Changing a minibinder against an HxlR family regulator

The target is a bacterial transcriptional regulator of the HxlR family.

Target sequence: MSKKKDLAPQCSIDYGFQRIGGKHKGRIIWHLSHGLLRYGQLRKAVTGIAPKMLTQALRELEDDGLIKRYEYIELPPRVEYELTDSGRELLPFIKLLGDWATKEMARLNIPSMHVPRYKPGILNESATSHTNTSSPVAAAVEV

Starting minibinder sequence: MSTYEKMKALYDEIVAEAKASGKYTEEELFNRVSEAFAELAAKNPDYSADWEGVFYDRVEKEFK

Folding the sequences together gives this model.
């Protein structure tokens, strides 16, 4: 059966939590905000998740149209995931939830686990266009 | 044998044993496979968790 025969939602809030409720789906969506990830990258990024829970959450997110799964028939095979447009629309909500939680954790002296500040695909480059508009001096002295 | 080939052989063996016994639930099969892969990973530095997704998705199919 689908992971559920969707319970008729009581309201839109109920519908929303039926899609992304639980401990892991928001974390998965957040990590996918930075681009397509392989299964192993997700497993590493969502620290502490058991393989069963990750596999189930990914299946449910795919069934709900929030992520897209690509399976490559190469050897060794790999599976990759990315957000759909619908899934990407949840990112502002997840960000606001995280902002609220950050303040609450500080108020309660709850330390955060290490979350990579630096995510693949976000800081792609020093993309600052190096528009050197007229300073020829330093170049003459460097090797 | 490459580590991926060991992984596939291990998966196939576990599934065959489960089907022959007739006693595994999907959850028990998943857990057995997951434990075996963890042991393989501990012994093989070139093991990649990227390969796991294919096998974990197949576990459901074994009960259909």
């Amino acid at each position: 059966m689908s992971k559920k025969k969707d319970l008729a939602p009581q309201c839109s809030i109920d519908y929303g939590f039926q899609r992304i409720g639980g401990k892991h789906k928001g974390r998965i969506i957040w990590h996918l905000s930075h681009g397509l990830l392989r299964y192993g990258q997700l497993r590493k990024a969502v620290t502490g998740i058991a393989p069963k829970m990750l596999t189930q959450a990914l299946r449910e997110l795919e069934d709900d149209g929030l992520i897209k799964r690509y399976e490559y028939i190469e050897l060794p095979p790999r599976v990759e995931y990315e957000l759909t447009d619908s899934g990407r629309e949840l990112l502002p909500f997840i960000k606001l939830l995280g902002d609220w939680a950050t303040k609450e954790m500080a108020r309660l002296n709850i330390p955060s686990m290490h979350v990579p500040r630096y995510k693949p695909g976000i800081l792609n480059e020093s993309a600052t266009s190096h528009t050197n508009t007229s300073s020829p001096v330093a170049a003459a002295v460097e090797v | 044998m490459s580590t991926y080939e060991k992984m596939k052989a291990l998966y196939d063996e576990i599934v065959a044993e489960a089907k022959a016994s007739g006693k595994y639930t999907e959850e028990e099969l998943f857990n057995r496979v997951s434990e075996a892969f963890a042991e393989l990973a501990a012994k093989n530095p070139d093991y990649s968790a990227d390969w796991e997704g294919v096998f974990y998705d197949r576990v459901e199919k074994e009960f259909k």

All structures and outcomes here are computed predictions, and none has been checked by experiment.

Q: True or false: relative to the starting design, the first lead, E52L would favor binding.

A: False; it is predicted to disfavor binding strongly. The binder's E52, in helix 3, forms a salt bridge with target R43 and rests against target Y39. Leucine cannot pair with arginine, which probably explains why this candidate has no reliable placement on the target.

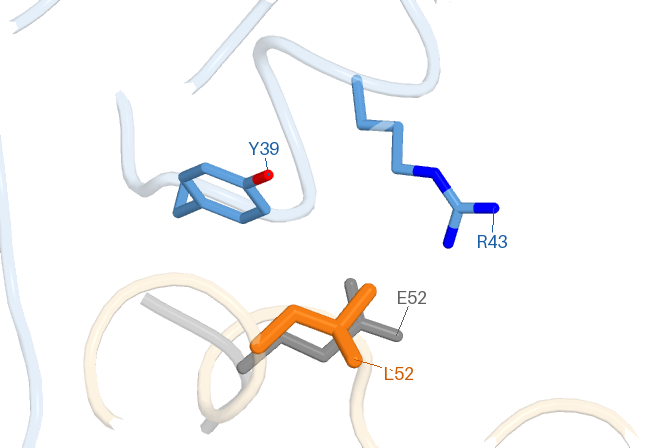
E52L beside target Y39 and R43, with the old side chain gray, the new one orange and target residues blue. Each close-up shows one of several predicted models, with close polar atoms joined by dashes; the description keeps to bonds found in a majority of the models.

Q: Should I prioritize F30E when choosing which binders to make?

A: No, predicted binding falls. The binder's F30, in helix 2, lies across target P51, K52 and T55. Glutamate touches K52 and hydrogen bonds to its backbone, but that apparently does not repay the loss of packing against P51 and T55.

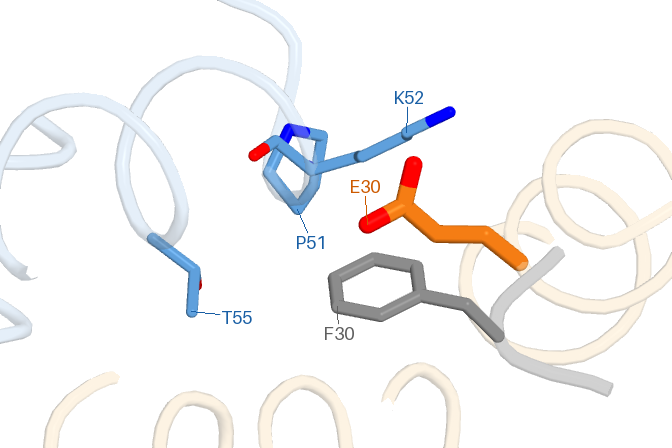
F30E with target P51, K52 and T55.

Q: Would you expect M7L to loosen the binder's hold on the target?

A: No, the modelled hold is about the same. Neither side chain makes lasting contact with the target from this helix 1 position. The current lead keeps M7.

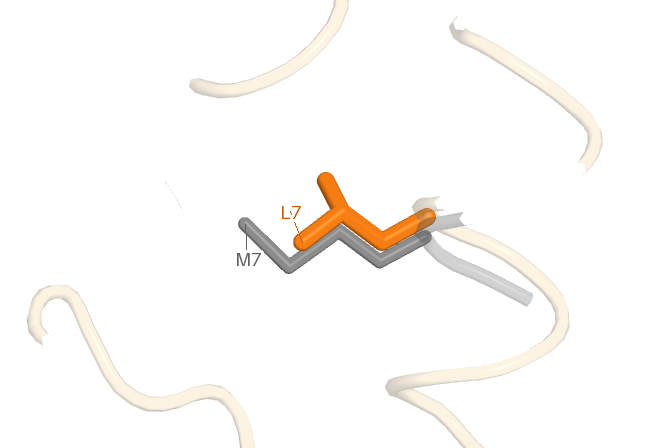
M7L, with no target residue close enough to be drawn.

Q: What does F30Q do to binding?

A: It is predicted to impair it. Glutamine reaches only target K52, giving up P51 and T55. Binder Y56 and E60 gain packing against target T55 and R59 respectively, but not enough to compensate. Since neutral glutamine also suffers, charge alone is unlikely to explain the F30E result.

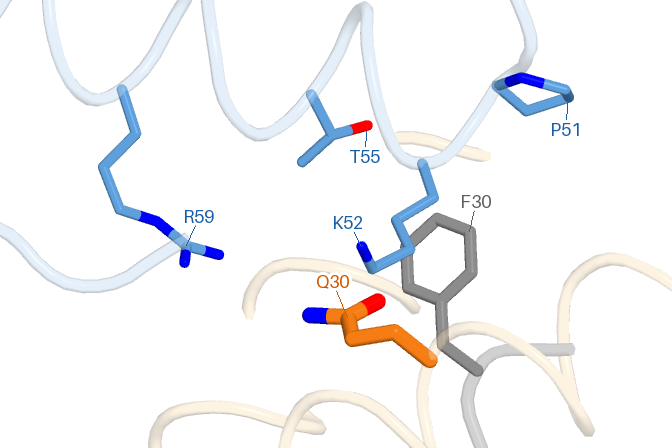
F30Q with target P51, K52, T55 and R59.

Q: Would the E52R candidate bind better or worse than the current lead?

A: Far worse, by prediction, with no dependable bound arrangement. The change puts a positive side chain where glutamate paired with target R43, so attraction plausibly becomes repulsion.

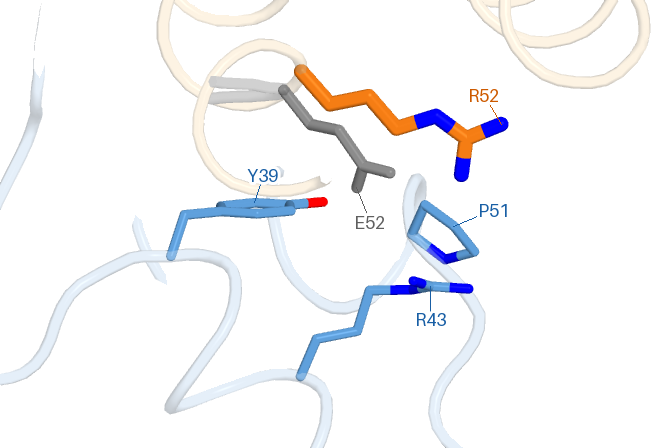
E52R with target Y39, R43 and P51.

Q: Is D50E harmful or helpful?

A: Harmful, according to the prediction. The binder's D50, in helix 3, sits against target R38, forms a salt bridge with it and hydrogen bonds to the backbone of G40. Glutamate keeps all this and also touches G40. However, binder E52 loses its contact with target Y39, while binder Y56 gains one with T55. The longer side chain may disturb the neighboring fit.

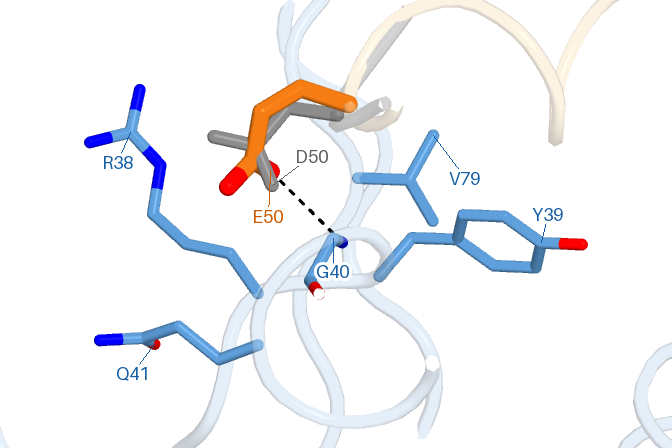
D50E with target R38, Y39, G40, Q41 and V79.

Q: True or false: relative to the current lead, F30L would favor binding.

A: False; predicted binding weakens. Leucine, like glutamine, touches only target K52, with the same gains at binder Y56 and E60. Being hydrophobic seems insufficient here: covering target P51 and T55 as well probably takes the broad ring.

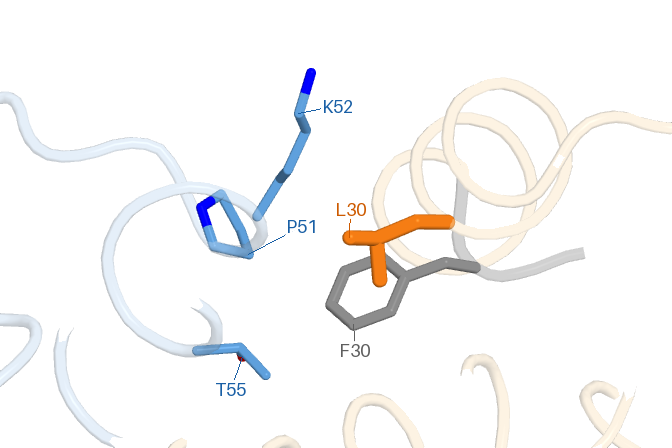
F30L with target P51, K52 and T55.

Q: Should I prioritize S34A?

A: There is no particular reason to, as predicted binding is about the same. The binder's S34, in helix 2, only grazes target P51, and alanine makes no persistent contact. The hydroxyl seems to contribute little, and the current lead stands.

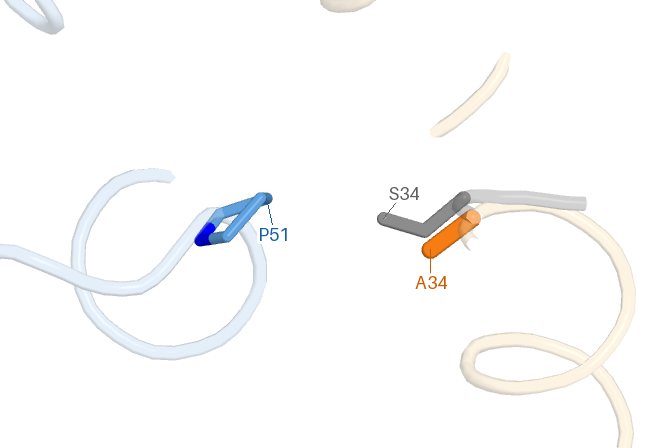
S34A with target P51.

Q: Would you expect F30M and E52Q together to loosen the hold?

A: Yes, the modelled hold loosens greatly, and the binder's placement becomes uncertain. Methionine removes the ring that covered target P51, K52 and T55, while glutamine removes the charge that paired with target R43. Either loss could matter, and this candidate cannot separate them.

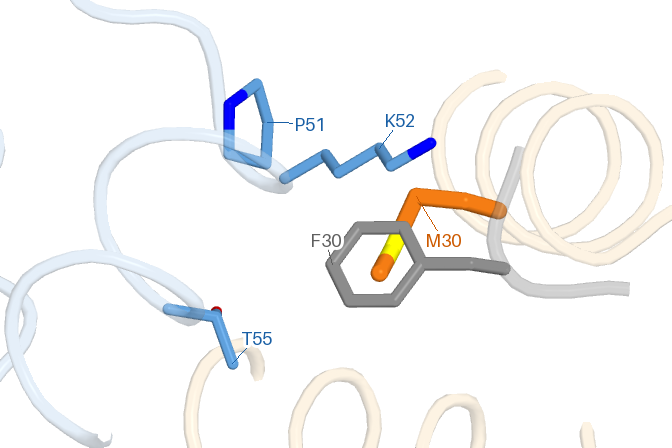
F30M with target P51, K52 and T55.

Q: What do S34G and E52I together do to binding?

A: They are predicted to impair it severely, leaving no trustworthy bound structure. Isoleucine cannot form the salt bridge to target R43, and glycine may destabilize the binder's helix 2. Earlier results cast suspicion on E52I, but neither change is tried alone.

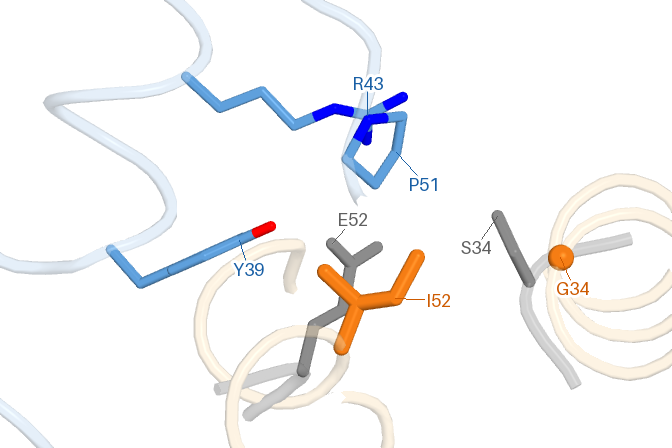
E52I and S34G with target Y39, R43 and P51.

Q: Would the D57E candidate bind better or worse than the current lead?

A: Far better, by prediction. The binder's D57, in helix 3, forms a salt bridge with target R69. Glutamate keeps it and adds a hydrogen bond to target Y81, probably because its extra carbon lets it reach both. Binder Y56 also gains contact with target T55, though weaker candidates share that feature. D57E is carried forward, and this candidate becomes the current lead.

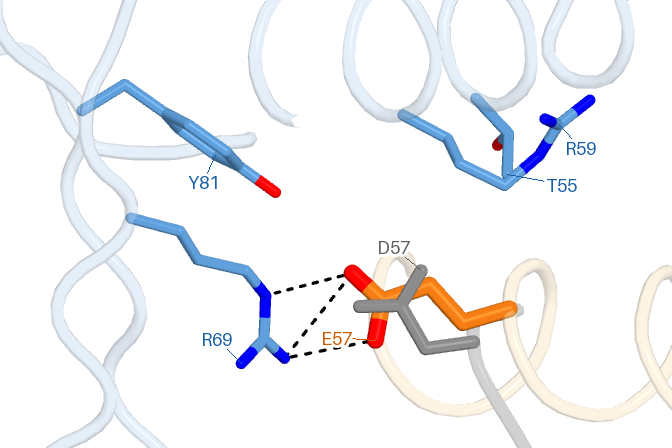
D57E with target T55, R59, R69 and Y81.

Q: Are D50N and E62L together harmful or helpful?

A: Helpful, in the prediction. Asparagine gives up the salt bridge with target R38 but still lies against it, and hydrogen bonds to the backbone of target Q41 as well as G40. Its amide, which can both donate and accept hydrogen bonds, may suit this spot. Binder position 62, in helix 3, has no regular target contact before or after, while binder E26 now touches target K52. The gain cannot be assigned to either change alone. Both join D57E in the current lead.

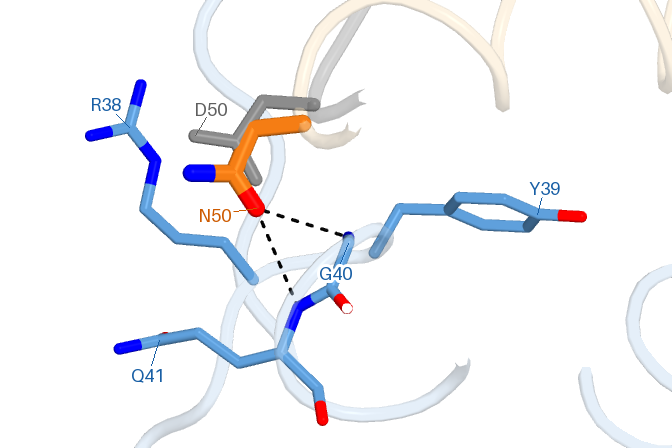
D50N with target R38, Y39, G40 and Q41.

Q: True or false: relative to the current lead, Y56L would favor binding.

A: False; predicted binding drops sharply. The binder's Y56, in helix 3, nestles against target Y39, P51 and T55. Leucine keeps P51 and T55 but loses Y39. Binder F30 also loses target P51, and binder E26 loses target K52, suggesting that the ring both reaches Y39 and supports the surrounding interface.

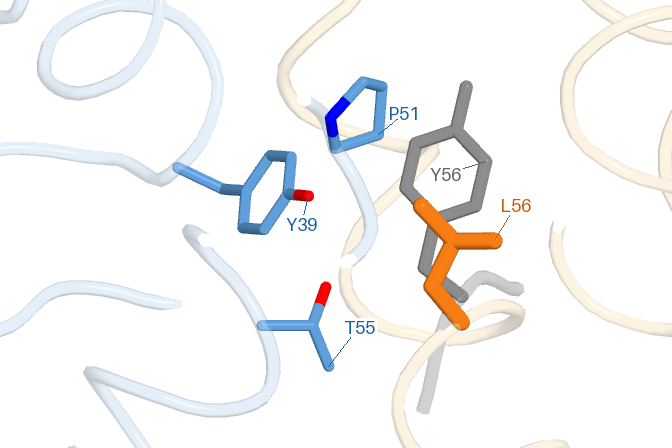
Y56L with target Y39, P51 and T55.

Q: Should I prioritize F30K combined with Y56V?

A: No, predicted binding falls steeply, and no convincing complex emerges. The pair removes both binder rings that cover target P51 and T55. Valine is small, and lysine brings a positive charge near target K52. Each could hurt, but their shares are unknown.

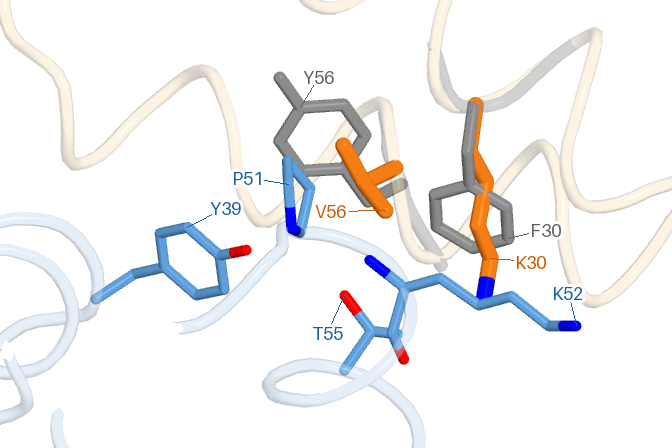
Y56V and F30K, laid onto the earlier design's pose, with target Y39, P51, K52 and T55.

Q: Would you expect Y56F to loosen the hold?

A: No, the modelled hold is essentially unchanged. Phenylalanine keeps the contacts with target Y39, P51 and T55. Set beside Y56L, this suggests that the ring matters and the hydroxyl is dispensable. The current lead keeps Y56.

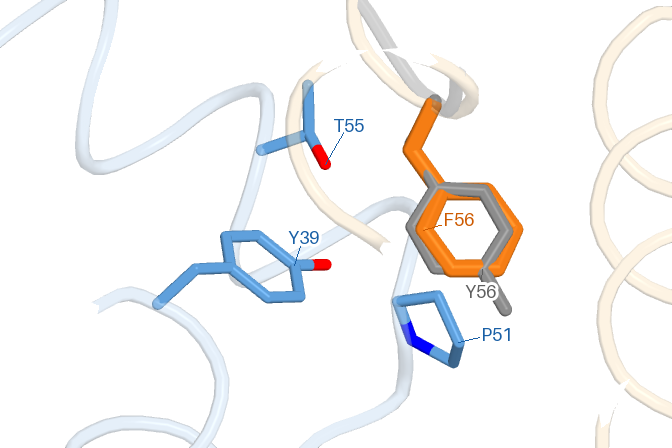
Y56F with target Y39, P51 and T55.

Q: What do A49D and E60L together do to binding?

A: They are predicted to impair it. Both sit in the binder's helix 3. A49 only brushes target Y39, G40 and R43, whereas aspartate rests against G40 and forms a salt bridge with K44. Leucine at 60 trades packing and a salt bridge with target R59 for contact with target T55 and Q56. Binder E26 gains a salt bridge with target K52, but binder F30 loses T55. The losses may outweigh the new charge pairs, though neither change is isolated. Neither is kept.

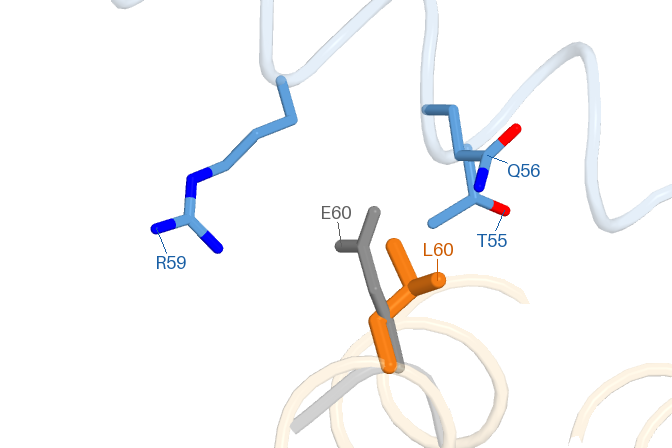
E60L with target T55, Q56 and R59.

The best design overall carries D50N, D57E and E62L. It is predicted to bind far better than the starting design, with a confidently modelled interface.

Final sequence: MSTYEKMKALYDEIVAEAKASGKYTEEELFNRVSEAFAELAAKNPDYSANWEGVFYERVEKLFK

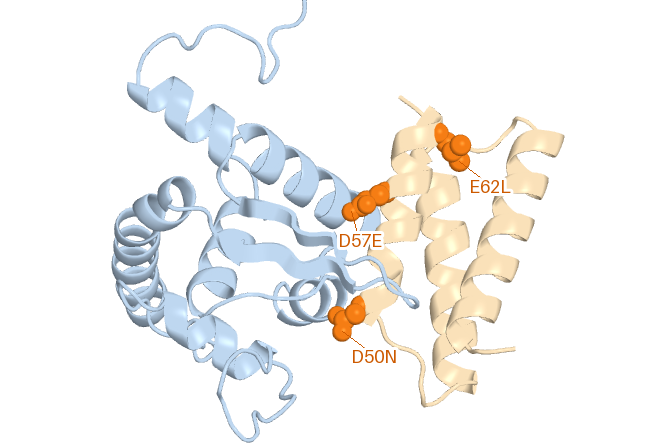
The whole final complex, with the target pale blue, the binder pale orange and side chains that differ from the start as orange spheres.

For this target, the predictions favor aromatic rings flanked by well-placed acidic side chains. Binder position 30 does best with phenylalanine over target P51, K52 and T55, and position 56 takes tyrosine or phenylalanine against target Y39, P51 and T55. Glutamate is favored at binder 52, facing target R43, and at binder 57, where it reaches target R69 and Y81. The glutamate at binder 60, facing target R59, also looks worth keeping, on weaker evidence.

At binder 50, the predictions favor a short polar side chain that hydrogen bonds to the target backbone, with asparagine supported only in company with E62L. Binder Y4, W51 and V54 cover the target's P76 and P77 loop, but are never varied. Binder positions 7 and 34 tolerate the mild changes M7L and S34A.

The predictions argue against removing or reversing the charge at binder 52, replacing either ring at 30 or 56 with a nonaromatic side chain, and lengthening 50 to glutamate. A new salt bridge or hydrogen bond is no guarantee of better predicted binding when existing contacts are lost along the way.